Engineer: The target is acyl-coenzyme A thioesterase THEM4 from Bacteroidota.

Target sequence: MKKKIINPFNNLDNPCFGCSVRNDAGLKMEFWDNGEGLVTEWAPRPEFQGYVGVLHGGIQATLLDEIASWTVYVKAGTAGVTSSMEVRYLRPVYLSRGPLHIVSRLDKREEKLAVIHTGLYDARQQLCTEARVQYFLFPEHIAREKYFYPGKKAFYGKDLT

Starting minibinder sequence: DDDDAFFRAFLFFFNLAHSLAVISGEPVTVRVTFVYDDDDDDDDGGEYIFIFRFADGRTFTAIFRV

Folding the sequences together gives this model.
Amino acid sequence: MKKKIINPFNNLDNPCFGCSVRNDAGLKMEFWDNGEGLVTEWAPRPEFQGYVGVLHGGIQATLLDEIASWTVYVKAGTAGVTSSMEVRYLRPVYLSRGPLHIVSRLDKREEKLAVIHTGLYDARQQLCTEARVQYFLFPEHIAREKYFYPGKKAFYGKDLT
Amino acid sequence: DDDDAFFRAFLFFFNLAHSLAVISGEPVTVRVTFVYDDDDDDDDGGEYIFIFRFADGRTFTAIFRV
Repeated sequence: MKKKIINPFNNLDNPCFGCSVRNDAGLKMEFWDNGEGLVTEWAPRPEFQGYVGVLHGGIQATLLDEIASWTVYVKAGTAGVTSSMEVRYLRPVYLSRGPLHIVSRLDKREEKLAVIHTGLYDARQQLCTEARVQYFLFPEHIAREKYFYPGKKAFYGKDLT
Repeated sequence: DDDDAFFRAFLFFFNLAHSLAVISGEPVTVRVTFVYDDDDDDDDGGEYIFIFRFADGRTFTAIFRV
């Protein structure tokens, strides 16, 4: 059974492009924890196309980076910054083949490093794009002090105060 | 605005790789490295450096000051 991930930043004045409900131009991603990693479903919108009918490749990379950063929050237990991304574009993502299924898993966790594997599937269950995203991890106390990280627990079924 | 320029470059270079895959009909891999440098000798600000490396060996570098 998958658990919905709470966005603990919704009470901040934070217009995050990827996940803020307050950014009308943004992606408004939501995430669920299925035990192995995170999953989300996302419907492509016409304003994000590149070629007519095809989801912009930069938006695809943004979706994959966003789910990876959330995987750091809840599986690595801290915040980090992306240090590298390796993206494979395998098949076009057609707007007519939404909603997309986007998945992640934590591949590797070291003291200062996380590697997240991500994949993006269309409604026909075709793997269209995948990424390996590497994060430099902050020590948790730095993440809390400087980057508003509320602790892992805040992402699972609790109100923030 | 440098934050807007940073995001536009991110979108542009990844979409360039995507466009190559669409046109060729073959998979394309691109790697980007983000370099954060606070030791710039110009001022207190830092730089973001994107290094996009395509599978065929081509690279593109973009530099942004924050």

Every structure and outcome here is computed, and none comes from a binding measurement.

What does L11F, in the binder's first helix, do?

Analyst: Predicted binding is weaker than for the starting design, our reference. The binder's Leu11 rests against the target's Gly58, whereas the mutant has no reliable placement on the target. Glycine lets a neighbour approach the backbone closely, and a rigid ring may fit that spot poorly.

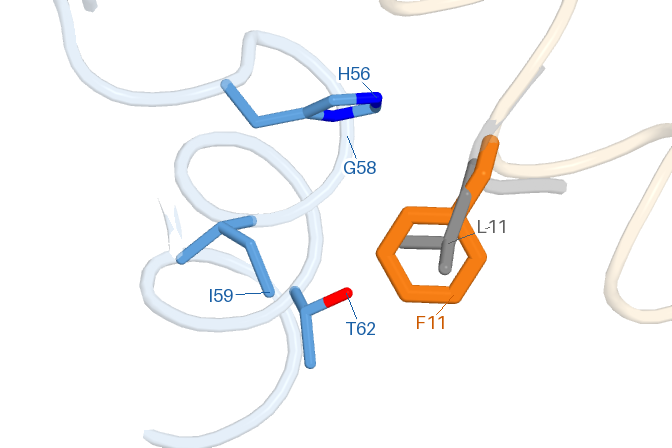
L11F is shown with the old side chain in gray, the new one in orange, and target residues His56, Gly58, Ile59 and Thr62 in blue. Dashes in these pictures mark polar contacts in a single prediction; the text counts only contacts that most of the models share.

Engineer: And P27V, in the loop after that helix?

Analyst: The prediction is essentially unchanged, so the reference stays. Valine lies against the target's Leu90 just as proline does, suggesting that either small nonpolar side chain serves. The binder's Asn15 adds a hydrogen bond to the target's His56, without evident benefit.

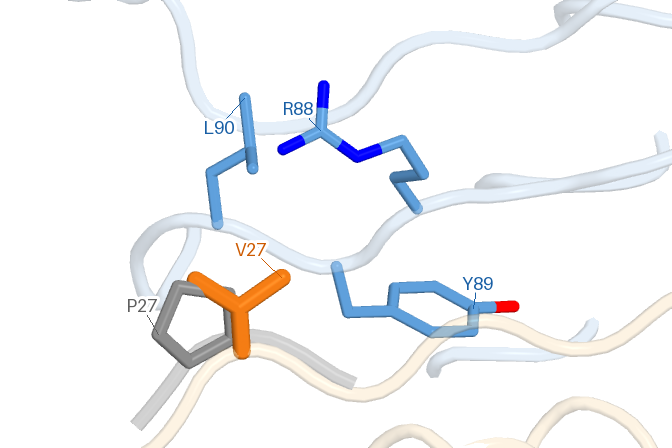
P27V is shown near target Arg88, Tyr89 and Leu90.

Engineer: What about F14L with N15V, both in the first helix?

Analyst: Together they bring a large predicted loss. In the reference, the binder's Phe14 touches the target's Ala61, Met85, Val87 and Tyr89, while Asn15 hydrogen-bonds to the backbone of target Gly57. The mutant's position is uncertain. Valine's side chain cannot make that bond, but this pair cannot separate the two replacements.

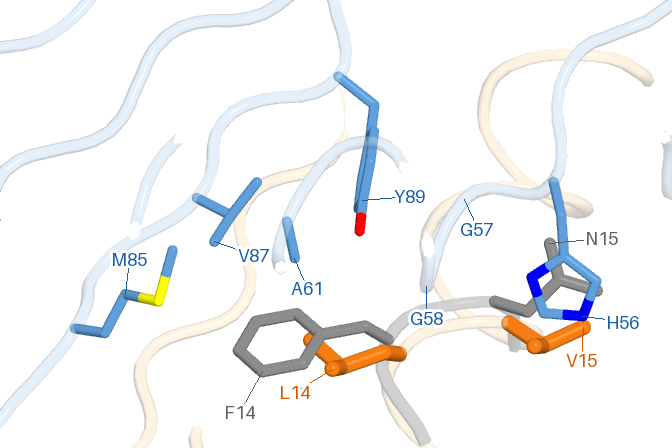
F14L and N15V appear with target His56, Gly57, Ala61, Met85, Val87 and Tyr89.

Engineer: How does V30W fare, in the binder's first strand?

Analyst: It comes out far behind in the prediction. The binder's Val30 pairs backbone to backbone with the target's Val87, and with tryptophan no dependable complex emerges. Valine favors strands, and a much bulkier side chain may disturb the packing that holds this one in place.

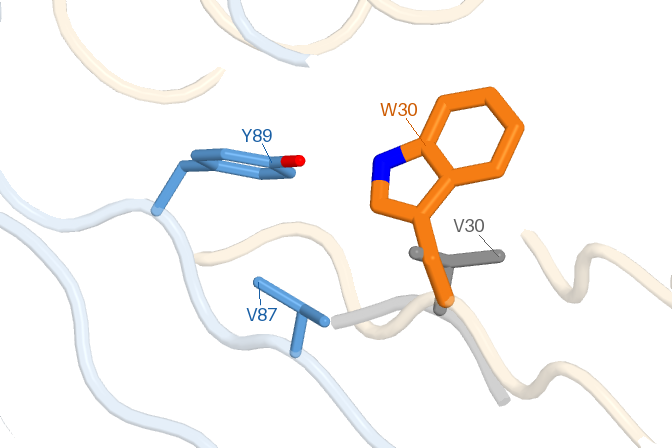
V30W is drawn beside target Val87 and Tyr89.

Engineer: What happens with N15D in the helix and F34K in the strand?

Analyst: The modelled interface improves greatly, and this mutant becomes the reference. Asp15 keeps asparagine's contacts with the target's His56 and Gly57, including the hydrogen bond. Lys34 only grazes target Ser83, giving up phenylalanine's backbone pairing there and its contacts with Thr82 and Ser84. The binder's Val22 gains target Pro92, while other contacts with target Val81, Met85 and Arg88 disappear.

A carboxylate may accept the backbone hydrogen bond better than an amide, but the contacts don't explain so large a gain, and neither replacement is isolated.

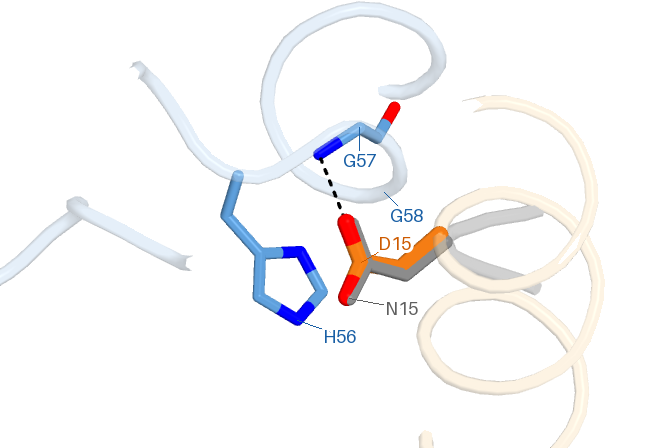
N15D is shown with target His56, Gly57 and Gly58.

Engineer: Take F10L in the first helix, with D39N in a loop.

Analyst: That pair is predicted to weaken binding greatly. The binder's Phe10 covers the target's Ala61, Thr62 and Met85, but leucine holds no lasting contact. The binder's Phe7 also loses target Phe17, and Phe14 trades packing on target Tyr89 for Met85. Position 39 stays off the target either way, so the lost ring is the likelier cause.

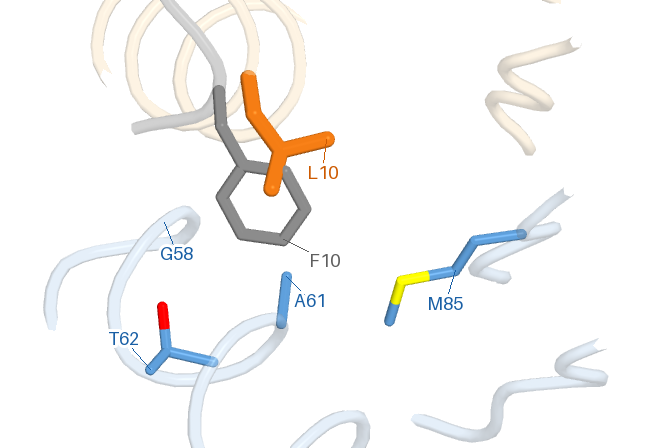
F10L appears near target Gly58, Ala61, Thr62 and Met85.

Engineer: And D15L with H18W, about a helical turn apart?

Analyst: Predicted binding is much weaker. The reference hydrogen-bonds through Asp15 to the target's Gly57 and through His18 to its Gln60, while the mutant cannot be placed with confidence. Putting larger, more hydrophobic groups in this polar patch plausibly costs both bonding and fit, though their shares are unknown.

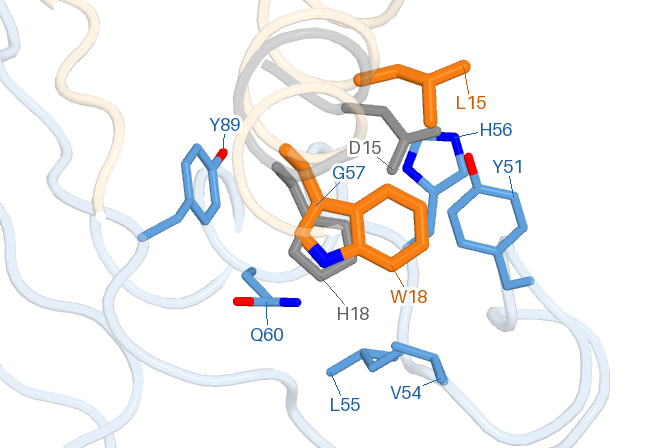
D15L and H18W are drawn with target His56, Gly57, Gln60 and Tyr89.

Engineer: What if F10L is combined with D15N?

Analyst: The modelled interface deteriorates sharply. Leu10 again leaves the target's Ala61, Thr62 and Met85. Asn15 retains the bond to target Gly57 and adds one to His56. Since both F10L mutants lose the same packing, I suspect that replacement, although the return to asparagine could contribute.

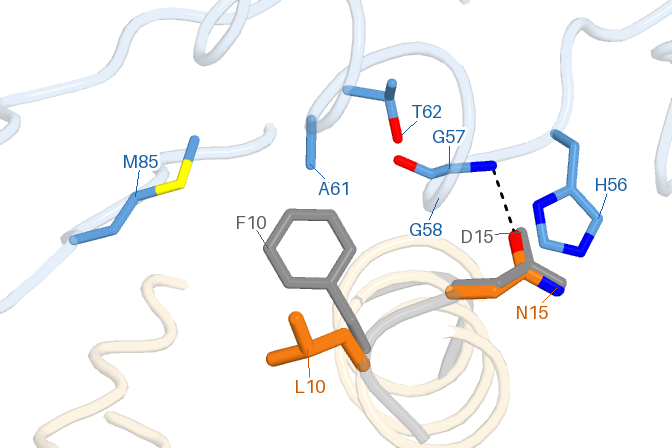
F10L and D15N appear with target His56, Gly57, Ala61, Thr62 and Met85.

Engineer: How about L11E in the first helix?

Analyst: It gives a predicted loss. The binder's Glu11 touches the target's His56 instead of Gly58, where leucine sits. Taken with the phenylalanine result, this suggests a preference for a medium-sized aliphatic side chain.

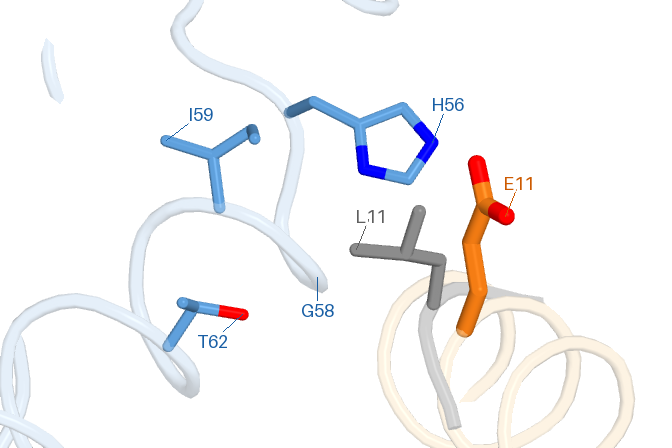
L11E is shown near target His56, Gly58, Ile59 and Thr62.

Engineer: What does A17L do, further along that helix?

Analyst: The mutant falls far behind in the prediction. The binder's Ala17 sits against the target's Tyr89, and with leucine the binding arrangement becomes uncertain. There is probably room for little more than a methyl group.

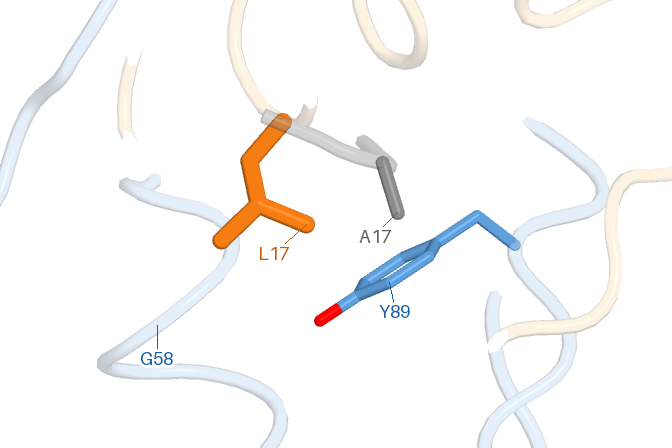
A17L is overlaid on the reference's pose beside target Gly58 and Tyr89.

Engineer: And F7V, near the start of the helix?

Analyst: This replacement is predicted to weaken binding. The binder's Phe7 meets the target's Phe17, whereas valine makes no persistent contact. It is presumably too short to reach that ring.

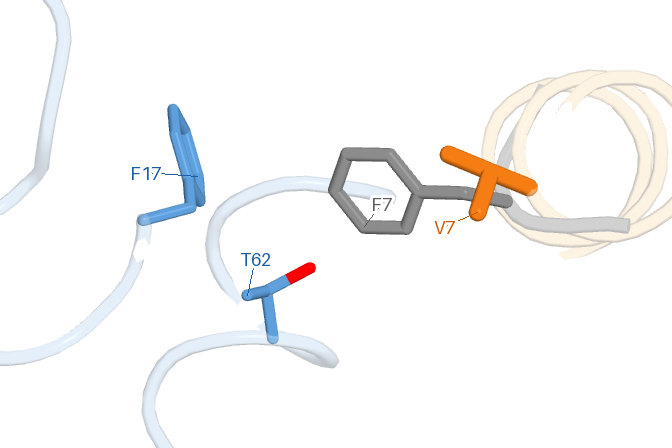
F7V is drawn with target Phe17 and Thr62.

Engineer: What about F7W at the same position?

Analyst: It comes out level in the prediction, and the reference keeps phenylalanine. Tryptophan preserves the contact with the target's Phe17 and also reaches Thr62. A large aromatic group seems to suffice, with no return on extra surface.

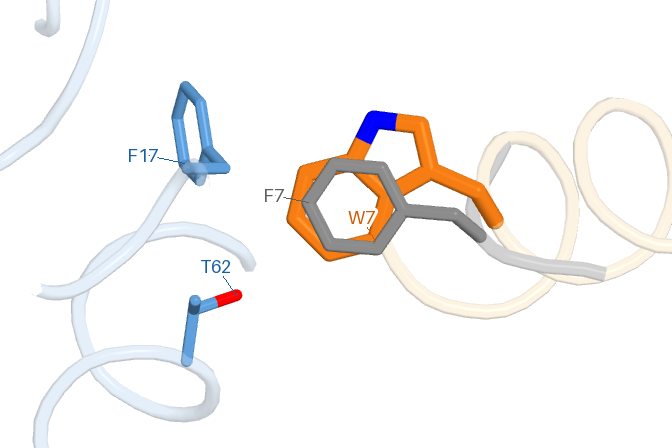
F7W is drawn with target Phe17 and Thr62.

Engineer: How does F14L in the helix fare with D42K in a loop?

Analyst: Predicted binding hardly changes, so neither is adopted. Leu14 keeps the contacts with the target's Ala61, Val87 and Tyr89, including a backbone hydrogen bond to Tyr89, though the binder's His18 loses its bond to target Gln60. Position 42 stays clear of the target. Leucine's apparent adequacy points toward N15V in the earlier pair, but the reference has changed since then.

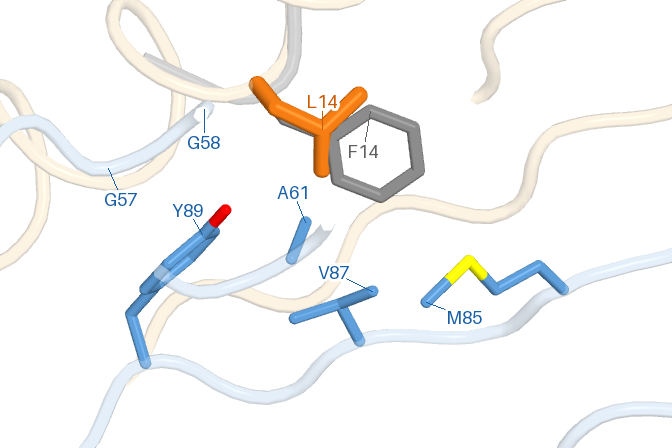
F14L appears with target Ala61, Met85, Val87 and Tyr89.

Engineer: What about R31L and R53I, in the first and second strands?

Analyst: The predicted loss is large. The binder's Arg31 forms a salt bridge with the target's Glu86, and Arg53 brushes the same residue. Leu31 still touches it but has no charge, and Ile53 makes no lasting contact. A new hydrogen bond from binder Thr33 to the backbone of target Ser83 doesn't compensate. Positive charge near Glu86 probably matters, though I cannot assign the effect to one arginine.

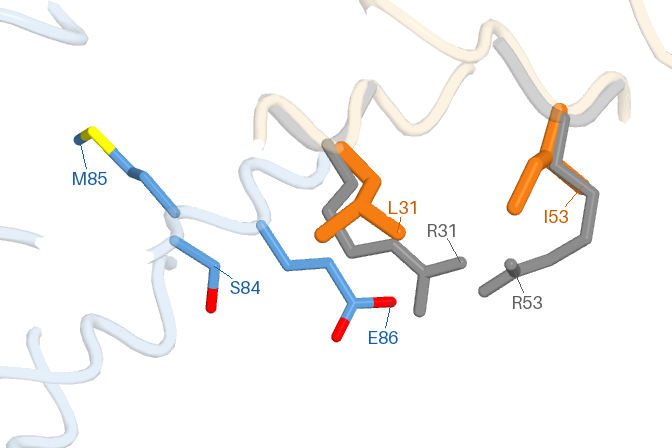
R31L and R53I are shown near target Ser84, Met85 and Glu86.

Engineer: And E26D, in the loop before the first strand?

Analyst: The modelled interface is about as good as before, and the reference stands. Either acid makes only glancing contact with the target's Tyr89, so shortening it likely changes little.

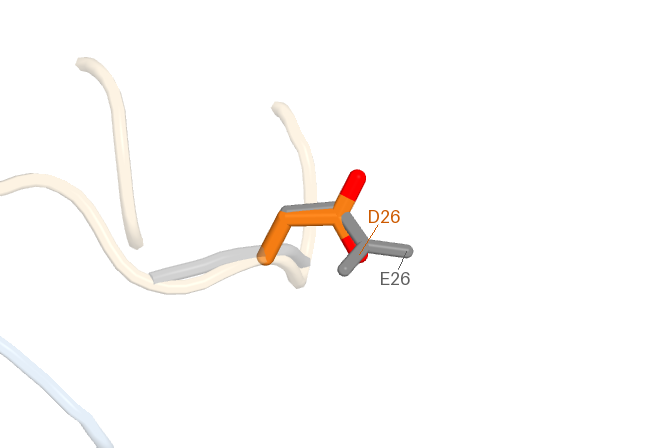
E26D is shown with no target residue close enough to draw.

Engineer: What follows from V30D with R31L, neighbours in the first strand?

Analyst: Predicted binding is far weaker. The reference pairs Val30 with the backbone of target Val87 and bridges Arg31 to target Glu86, but the mutant has no trustworthy placement. Aspartate suits strands poorly and leucine cannot form a salt bridge, so either or both could be responsible.

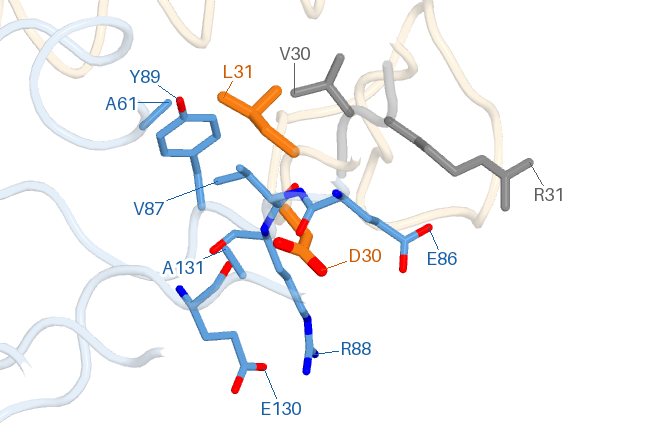
V30D and R31L are overlaid on the reference's pose near target Glu86, Val87, Arg88 and Tyr89.

Engineer: How do D15K and V22L do, both in the first helix?

Analyst: They come out far behind in the prediction. Lys15 still touches the target's His56 but loses Gly57 and its hydrogen bond. Leu22 keeps valine's contacts with target Tyr51 and Pro92, and binder Ser19 gains a bond to Tyr51. Lysine's side chain cannot accept a hydrogen bond, making it the likelier cause, though V22L is not cleared.

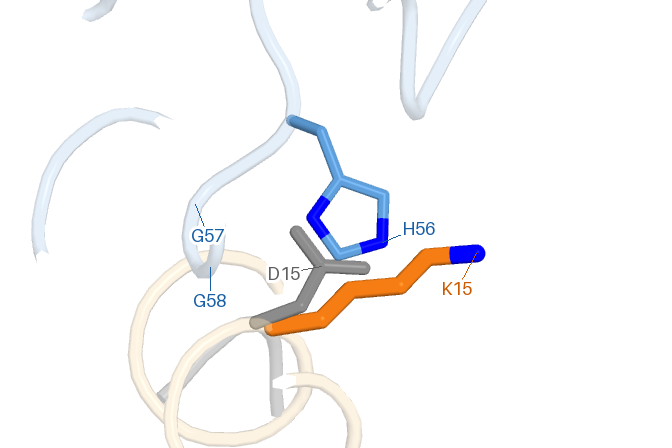
D15K appears with target His56, Gly57 and Gly58.

Engineer: What does H18N do in that helix?

Analyst: Predicted binding is stronger, and this mutant becomes the reference. Like histidine, Asn18 lies against the target's Gly57 and Tyr89 and hydrogen-bonds to Gln60. The binder's Leu11 now also reaches target His56, and Val22 reaches target Val54. The smaller polar group may let the helix settle more closely while preserving the bond.

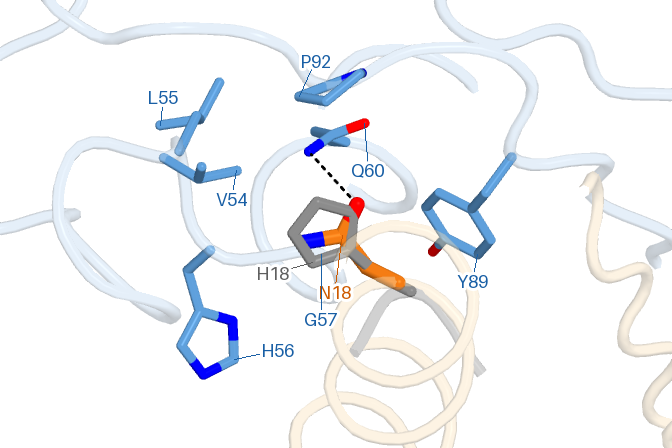
H18N is shown with target Val54, His56, Gly57, Gln60 and Tyr89.

Engineer: And T59E, in the binder's third strand?

Analyst: There is no appreciable predicted gain or loss, so threonine stays. Neither side chain holds a contact with the target, which probably explains why the added charge matters little.

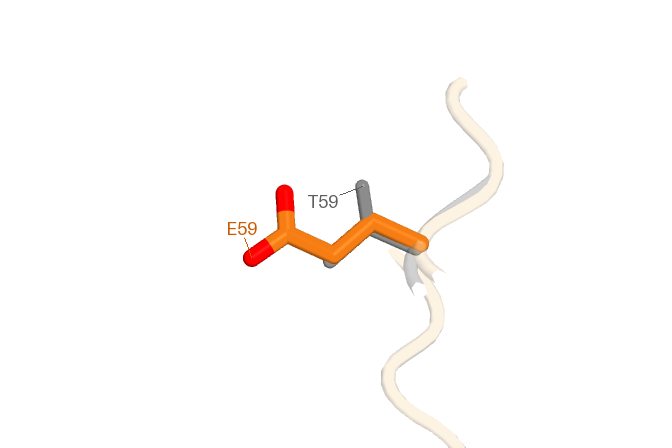
T59E is shown with no target residue within drawing range.

Engineer: Which design is best overall?

Analyst: The one carrying N15D, H18N and F34K. Its modelled interface is confident, and it comes out far ahead of the start in the prediction.

Final sequence: DDDDAFFRAFLFFFDLANSLAVISGEPVTVRVTKVYDDDDDDDDGGEYIFIFRFADGRTFTAIFRV

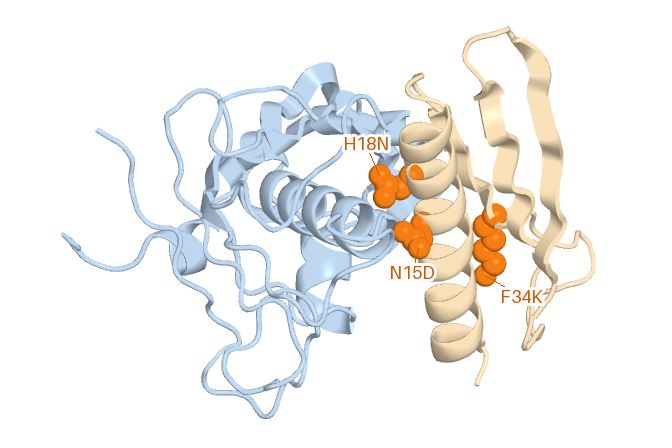
The final complex shows the target in pale blue, the binder in pale orange, and the side chains changed by N15D, H18N and F34K as orange spheres.

Engineer: So what does this target want from a binder?

Analyst: The predictions favor a closely fitted helix alongside a strand whose Val28, Val30 and Val32 pair with the backbone of the target's Tyr89, Val87 and Met85.

On the helix, they favor a large aromatic at position 7 for target Phe17, phenylalanine at 10 for target Ala61 and Met85, and leucine at 11 for target Gly58. Position 14 appears to accept phenylalanine or leucine, while 17 does better as alanine against target Tyr89. Compact polar residues suit 15 and 18, with aspartate bonding to the backbone of target Gly57 and asparagine to target Gln60. On the strands, the predictions favor valine at 30 and arginines near target Glu86.

They argue against bulk at binder positions 11, 17 and 30, charge at 11, and a short side chain at 7. From paired replacements, and so less certainly, they also disfavor losing the ring at 10, hydrophobic or positive residues at 15, and removing the arginines at 31 and 53.